Antibody Fv variants against the isomerase cyp18

The target was the bacterial peptidyl-prolyl cis-trans isomerase cyp18: MSTVELNTSAGRIVLELNDAEAPKTVENFLAYVRSGHYDGTIFHRVISDFMIQGGGFTPDMQQKSTLAPIQNEADNGLRNDNYTVAMARTNDPHSATAQFFINVKDNAFLNHTSKTPNGWGYAVFGRVTEGQDVVDAIKGVKTGSSRGHQDVPVQPVVIESAKILG

The starting antibody Fv, numbered sequentially along each chain, was: VH: QVQLQQSGPRLVRPSQTLSLTCAISGDSSSITSYAWSWIRQSPSRGLEWLGRTFYSSEWYNDYAVSVKSRITVNPDTSRNQFTLQLNSVTPEDTALYYCARPGPPRADPEKQYWGQGTLVTVSS VL: QSALTQPASVSGSPGQSITISCTGTSSDIGNFNVVTWYQQHPDKAPKVLLYYVNRRLSGVSSRFSGSKSGNTASLTISGLQAEDQADYHCSSFSFEEPLVFGGGTKLTVL

Co-folded model of the target and the binder:
């Protein structure tokens, strides 16, 4: 199992990744970590009874360029339970690139049910093993609208660095 | 800001094809990055989602069961627009038609942009 | 079929609270916390008021609140004002259709 450390302005978060169940997703995530893509990005969408989402925007709300999209692996049997990490995407089930979210509630409505556009769900590829208290602090920050986006932390929560631990 | 501008005829005869166009402008103008929907509104049925088109290596369509046999939604990337065709219309298809860009329904339900609406009357 | 049920009309006097219901099934409202409420004034497109059952869009008054119990979602408007007179719609996600709407409710402010 691969392990990633996120050093954030709110504290340290450690993710344990599901290499066996989500091999393409983990490979993709680690590629972004190794390239330094996540360094200086923010958690730009925070909803306290749902999830925290980041990895795509800088503090000035500029979206960073990404690698090619990956195949959705949500059919791997992993569920969007509290403190799991999953890939954000567009309406296209197979459009995930860099953005990820950490579930802060059991979000069964995001789980895979079928290989249809409405049933694909969202691919879980890891979980928080250290820093669940940090995640809980982030989910509770004050939010507002910014540049047409809702639920944006008023004070940016920055991923200062991301690195592979093992 | 994204703007959706609708155009098309306001009167269509029974048995003909209803055709509407939705032109996309503003700072979110990449047609391949989003799903594009048609929604209609009538006094008897309220708001009714008709279908959408979205890109995933190729263009896909997703249509409401009630109109699936008669509807086509087509993207036009060269003109930055998408169209509705509804075949074999009856007076029951008289409605106010909207184009829309709803966000991903489970992930971004709040991110919605709607056109101004086009009242289409189906009458002989 | 998968349409959500709303009352056709509701009325209230200024200052009162009113509640508009939106009833579906386990295939939509029951299994998903993805209920959206819209306000629609005459000759305007619907605009989002609430999403995820109870979250207000930025700029929407705290007089608007939402809840869900089982297969029924509710919109409550407290301190009713004349400008609240409008049509109100609900929607939910379902696996059959990404947007399943209610029939709409006309709110009259007396």
């Amino acid at each position: 199992m691969s392990t990633v450390e996120l050093n954030t302005s709110a504290g340290r978060i450690v993710l344990e990744l599901n290499d066996a169940e989500a091999p393409k997703t983990v490979e993709n995530f680690l590629a972004y970590v190794r390239s330094g893509h996540y360094d200086g990005t923010i958690f730009h969408r925070v909803i306290s009874d749902f999830m925290i989402q980041g990895g795509g925007f800088t503090p000035d709300m500029q979206q960073k360029s990404t690698l090619a999209p990956i195949q959705n692996e949500a059919d791997n049997g992993l569920r969007n339970d509290n403190y799991t990490v999953a890939m954000a995407r567009t309406n296209d089930p197979h459009s995930a690139t860099a953005q990820f979210f950490i579930n802060v509630k059991d979000n069964a409505f995001l789980n895979h049910t079928s290989k249809t556009p409405n049933g694909w769900g969202y691919a879980v590829f890891g979980r928080v093993t250290e820093g669940q208290d940090v995640v809980d602090a982030i989910k509770g920050v004050k939010t507002g609208s910014s540049r047409g986006h809702q639920d944006v932390p008023v004070q940016p929560v920055v991923i200062e660095s991301a690195k592979i631990l093992g | 800001q994204v703007q959706l501008q609708q155009s098309g005829p306001r009167l269509v005869r029974p048995s003909q094809t209803l055709s509407l166009t939705c032109a996309i402008s503003g700072d979110s103008s990449s047609i391949t990055s989003y799903a594009w929907s048609w929604i209609r509104q009538s006094p008897s049925r309220g708001l009714e989602w008709l279908g959408r088109t979205f890109y995933s290596s190729e263009w896909y369509n997703d249509y409401a069961v009630s109109v699936k046999s008669r509807i086509t939604v087509n993207p036009d990337t060269s003109r930055n627009q998408f169209t509705l065709q509804l075949n074999s219309v009856t007076p029951e298809d008289t409605a106010l038609y909207y184009c829309a860009r709803p966000g991903p329904p489970r992930a971004d339900p709040e991110k919605q942009y709607w056109g101004q609406g086009t009242l289409v009357t189906v009458s002989s | 079929q998968s349409a959500l049920t709303q009352p056709a009309s509701v009325s209230g006097s200024p200052g009162q609270s009113i509640t508009i219901s939106c009833t579906g099934t386990s295939s939509d409202i029951g299994n998903f916390n993805v209920v959206t409420w819209y306000q629609q004034h005459p000759d305007k497109a619907p605009k989002v008021l609430l999403y995820y059952v109870n979250r207000r869009l930025s700029g929407v008054s705290s007089r608007f609140s939402g809840s869900k119990s089982g297969n029924t979602a509710s919109l409550t408007i407290s301190g009713l004002q004349a400008e609240d007179q409008a049509d109100y719609h609900c929607s939910s996600f379902s696996f059959e259709e990404p947007l399943v709407f209610g029939g709409g409710t006309k709110l009259t402010v007396l």

All structures and changes in binding described here were computed, not measured.

The first round, heavy A107F, greatly improved predicted binding. The alanine, in CDR-H3, had made a backbone hydrogen bond to target Arg45 and rested against Tyr122. Phenylalanine kept both contacts and also reached target Phe50, Met51, Gln53, Ala88, Phe101 and Leu110, while neighbouring heavy Arg106 lost its packing against target Tyr122. The ring appeared to fill a largely hydrophobic pocket that a methyl group had left mostly empty, which would explain the size of the gain. This variant became the parent.

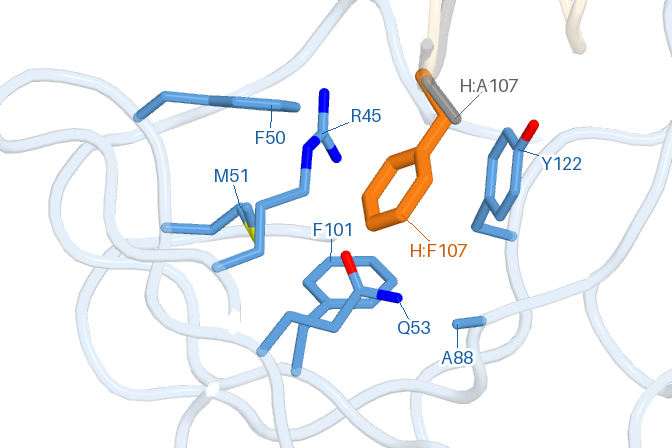
Heavy A107F among target Arg45, Phe50, Met51, Phe101 and Tyr122, with the old side chain gray, the new one orange and target residues blue. These views use one predicted model apiece and draw its polar contacts as dashes; the discussion ignores those that don't recur across predictions.

With light F95V, in CDR-L3, computed binding went up, and the edit was kept. Valine gave up the ring's contact with target Thr113 but retained the backbone hydrogen bond to Asn118. Nearby, light Ser94 gained a backbone bond to target Asn118, heavy Arg52 lost its bond to that residue, and heavy Arg106 gained one to the backbone of target Asn111. Removing the bulky ring may have let the surrounding loops settle more favorably.

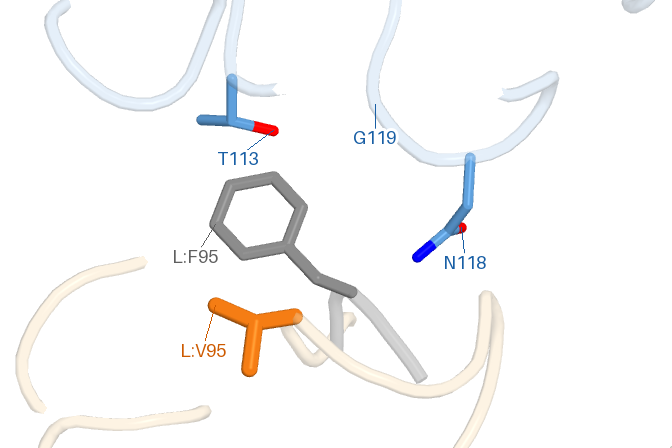
Light F95V beside target Thr113, Asn118 and Gly119.

Heavy P102L was predicted to strengthen binding and was carried forward as well. The contacts did not explain the gain, since proline and leucine made the same backbone hydrogen bond to target Asn91. Releasing the proline's constraint on the CDR-H3 backbone was one possible cause.

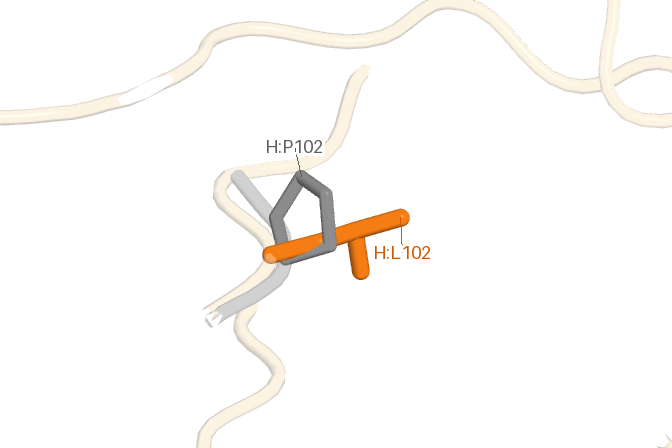
Heavy P102L, with no target residue near enough to be drawn.

Light L57P left predicted binding about unchanged, so the parent stood. The CDR-L2 leucine had lain against target Gln150, which proline hardly reached. Adjacent light Ser58 gained a hydrogen bond to target Gln150 and moved its bond with Ser145 to that residue's backbone. Either these adjustments compensated or the leucine's packing had been worth little.

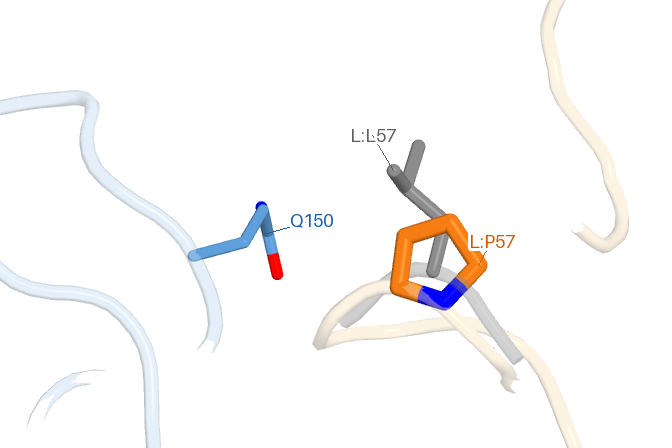
Light L57P next to target Gln150.

In CDR-L1, light N33D made no real difference to computed binding and was not adopted. Aspartate stayed against target Phe109, as asparagine had, and added a salt bridge to target Lys105. A surface ion pair often repays little more than the cost of stripping water from its charges, which may have been the case here.

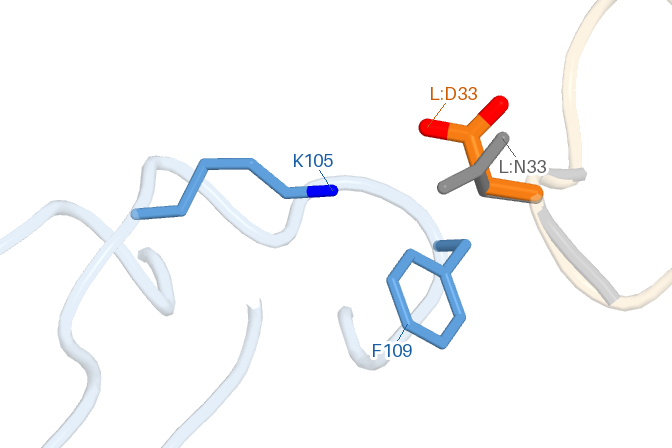
Light N33D with target Lys105 and Phe109.

The heavy D108W variant was predicted to bind about as well as the parent, which was retained. In this part of CDR-H3, a salt bridge to target Arg45 gave way to packing of the indole against the same arginine. Other contacts shifted both ways: light Phe93 picked up target Phe109, for instance, while heavy Arg106 lost its bond to the backbone of target Asn111. Arginine can pair with an aromatic ring as well as with a carboxylate, so the exchange may have been roughly even.

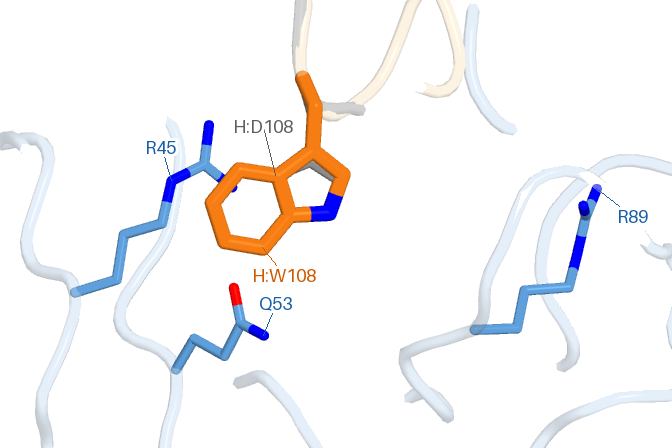
Heavy D108W near target Arg45, Gln53 and Arg89.

Light Y52W reduced predicted binding and was dropped. The CDR-L2 tyrosine had sat against a hydrophobic patch formed by target Ile47, Phe50 and Phe109. Tryptophan held on to the phenylalanines but lost Ile47, and packing also disappeared between heavy Glu110 and target Gln150 and between light Arg55 and target Asp151. The larger ring probably matched the shape of the patch less well.

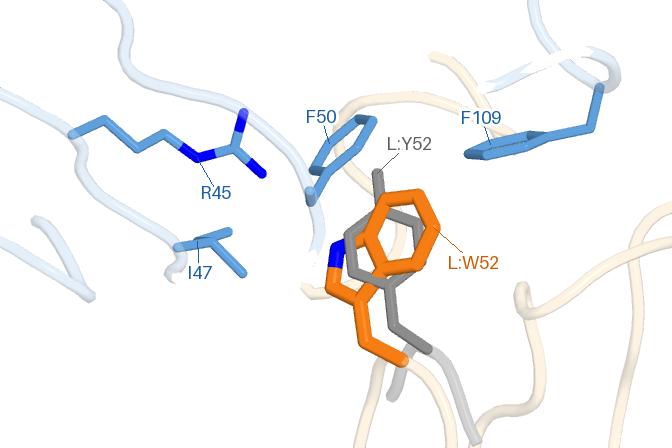
Light Y52W alongside target Arg45, Ile47, Phe50 and Phe109.

With heavy D108P, computed binding went down sharply, and the aspartate stayed. Proline replaced the salt bridge to target Arg45 with a backbone hydrogen bond and touched target Phe50, but the effects ran along CDR-H3. Heavy Phe107 lost its backbone bond to target Arg45, and heavy Leu102 and Pro104 both lost contact with target Asn91, although new contacts formed elsewhere. Because tryptophan had removed the same salt bridge without penalty, distortion of the loop by proline was a likelier cause than the missing charge.

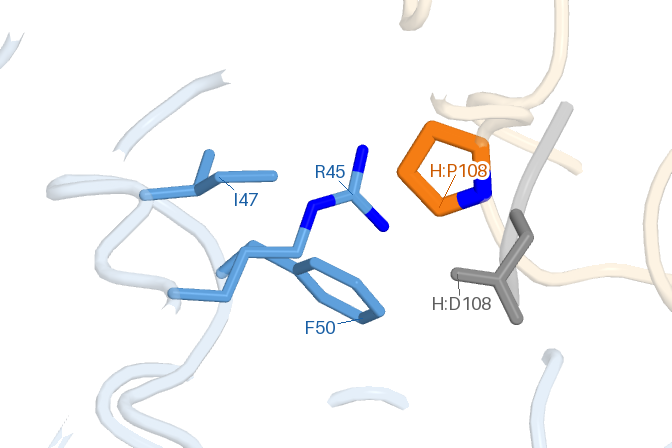
Heavy D108P with target Arg45, Ile47 and Phe50.

Heavy R106Y, in the same loop, was predicted to weaken binding severely and was discarded. The arginine had hydrogen-bonded to the backbone of target Phe109, Asn111 and Asn118, besides leaning on Phe109. Tyrosine packed against target Phe109, Leu110 and Tyr122 but kept only the bond to Asn118, and heavy Arg52 lost its bond to target Asn91. A guanidinium group can donate to several carbonyls at once, as a hydroxyl cannot, and the added packing apparently was no substitute.

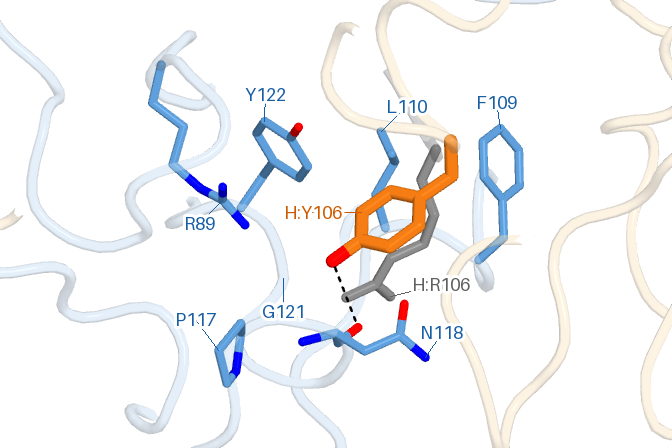
Heavy R106Y among target Phe109, Leu110, Asn118 and Tyr122.

After heavy F54W, in CDR-H2, predicted binding was essentially the same, and the parent kept its phenylalanine. Both rings lay against target Asp92 and Pro117. The site seemed to have room for the indole but offered it no new partner.

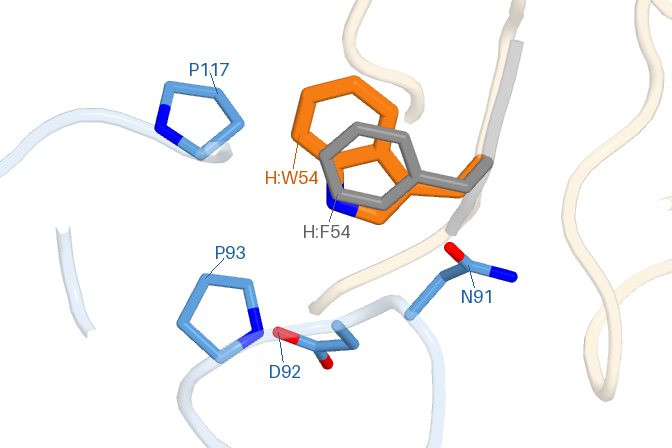
Heavy F54W beside target Asn91, Asp92, Pro93 and Pro117.

Light E96T had no appreciable effect on computed binding and was set aside. Glutamate and threonine alike only grazed target Asn118, so this CDR-L3 side chain was probably too peripheral for its charge or length to matter.

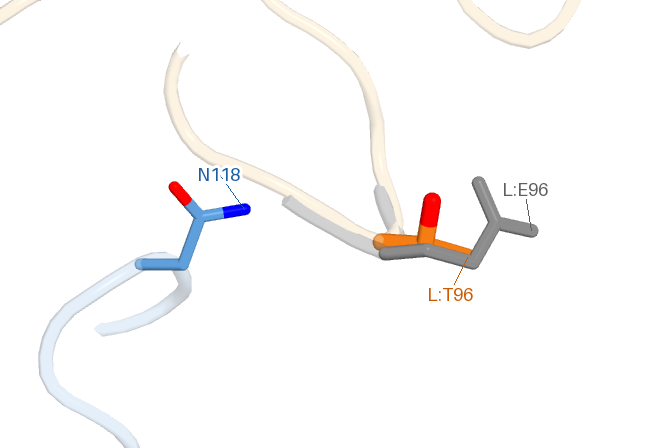
Light E96T near target Asn118.

The next round, light F32V, left predicted binding level with the parent and was not taken up. The CDR-L1 ring had rested on target Phe109, which the shorter valine scarcely reached, and heavy Phe107 lost its contact with target Leu110. Light Asn33, Val34 and Tyr52 also covered target Phe109, which may have made the ring dispensable.

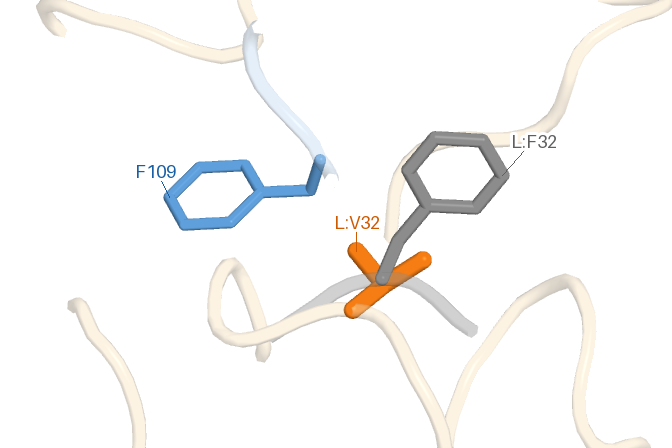
Light F32V next to target Phe109.

Heavy S33T, in CDR-H1, left computed binding about where it had been, and the serine remained. Neither residue did more than brush target Thr90, so the added methyl group presumably found nothing to bury itself against.

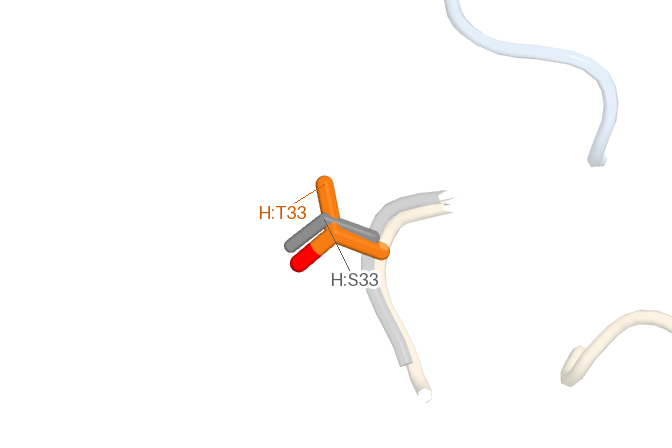
Heavy S33T, with no target residue within drawing distance.

The heavy S56N variant was predicted to bind far worse and was rejected. In the parent, this CDR-H2 serine both touched and hydrogen-bonded to target Asp92. With asparagine the complex could not be modelled reliably, leaving no new contacts to interpret. A snug site suited to a small hydroxyl might not admit the longer amide, but that reading rested on the parent's structure alone.

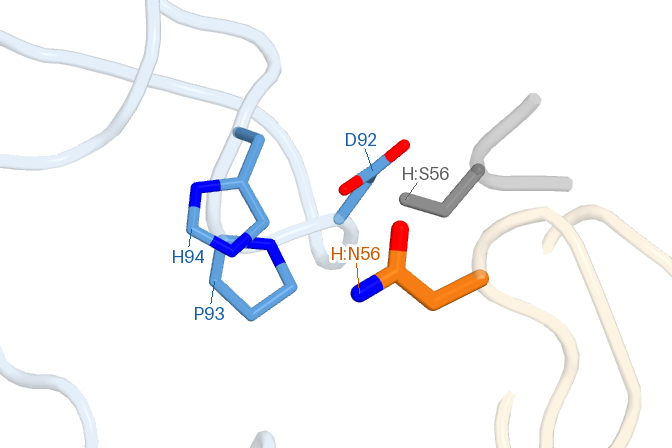
Heavy S56N with target Asp92, Pro93 and His94.

Heavy E110R greatly reduced predicted binding and was not kept. The CDR-H3 glutamate had lain near opposite charges on the target, forming a salt bridge with Arg45 while tolerating Asp151 and packing against Gln150. Arginine reversed the arrangement: it paired with Asp151 and bonded to the Gln150 backbone, but brought a positive charge up to Arg45. Heavy Phe107 also lost touch with target Leu110. Complementing target Arg45 seemed to matter more, perhaps because it bordered the pocket and because target Asp151 already had a partner in light Arg55.

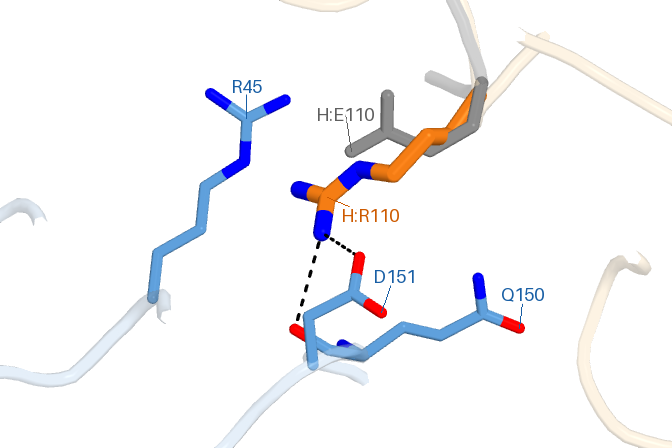
Heavy E110R among target Arg45, Gln150 and Asp151.

With light V95N, computed binding held about steady, and the valine was retained. The hydrogen bond to target Asn118 came from the backbone and survived the swap. That a small polar residue served as well as a small hydrophobic one suggested that the earlier gain here had come from removing phenylalanine, more than from any property peculiar to valine.

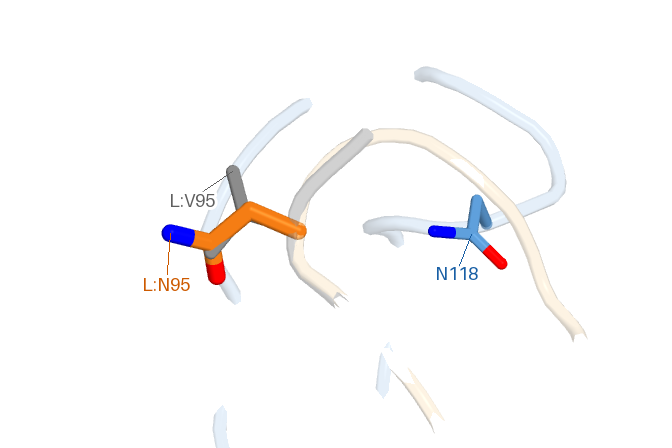
Light V95N beside target Asn118.

Light Y52R was predicted to weaken binding drastically, so the tyrosine stayed. No trustworthy placement of the antibody emerged, and the arginine's contacts could not be read. The edit removed an aromatic ring from target Ile47, Phe50 and Phe109, and a positive charge would plausibly be unwelcome on that hydrophobic patch so near target Arg45. Together with the tryptophan result, this pointed to a site sensitive to both shape and chemistry.

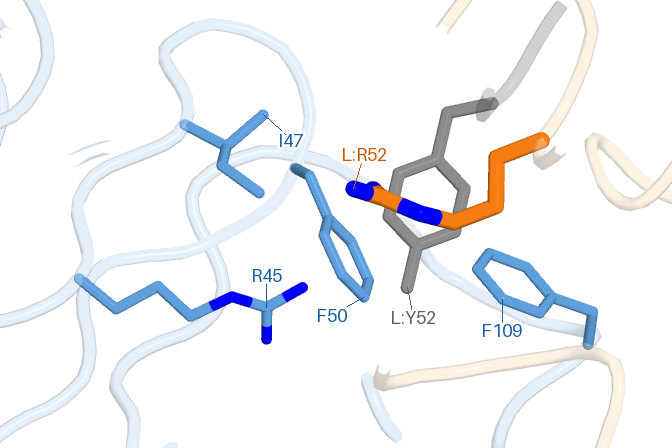
Light Y52R alongside target Arg45, Ile47, Phe50 and Phe109.

The best design overall carried heavy P102L/A107F and light F95V. Its interface was modelled with confidence, and it was predicted to bind far better than the start. Its sequence was: VH: QVQLQQSGPRLVRPSQTLSLTCAISGDSSSITSYAWSWIRQSPSRGLEWLGRTFYSSEWYNDYAVSVKSRITVNPDTSRNQFTLQLNSVTPEDTALYYCARLGPPRFDPEKQYWGQGTLVTVSS VL: QSALTQPASVSGSPGQSITISCTGTSSDIGNFNVVTWYQQHPDKAPKVLLYYVNRRLSGVSSRFSGSKSGNTASLTISGLQAEDQADYHCSSFSVEEPLVFGGGTKLTVL

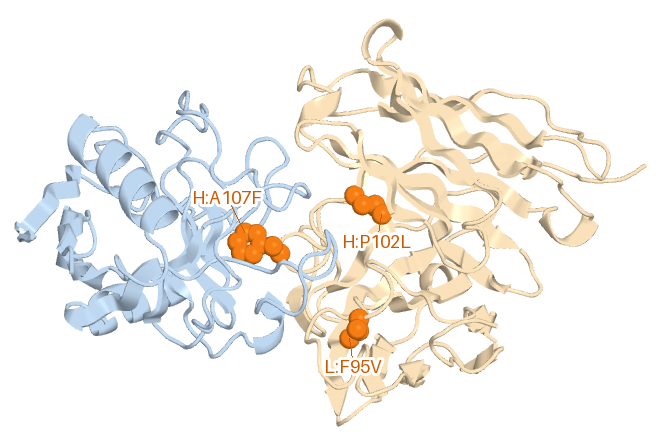
The whole final complex, with the target pale blue, the antibody pale orange and the side chains that differ from the start as orange spheres.

Above all, the predictions favored a CDR-H3 that placed phenylalanine at heavy 107, in the pocket lined by target Phe50, Met51, Phe101 and Tyr122. Around it they preferred arginine at heavy 106 to bond with the target's backbone, glutamate at heavy 110 to face target Arg45, and leucine over proline at heavy 102. Beyond that loop they favored tyrosine at light 52 on the hydrophobic patch, serine at heavy 56 against target Asp92, and a compact side chain at light 95. The substitutions tried at heavy 33 and 54 and at light 32, 33, 57 and 96 mattered little, and heavy 108 accepted either aspartate or tryptophan. The choices to avoid, by these predictions, were proline at heavy 108, a positive charge at heavy 110, tyrosine at heavy 106, asparagine at heavy 56, and tryptophan or arginine at light 52.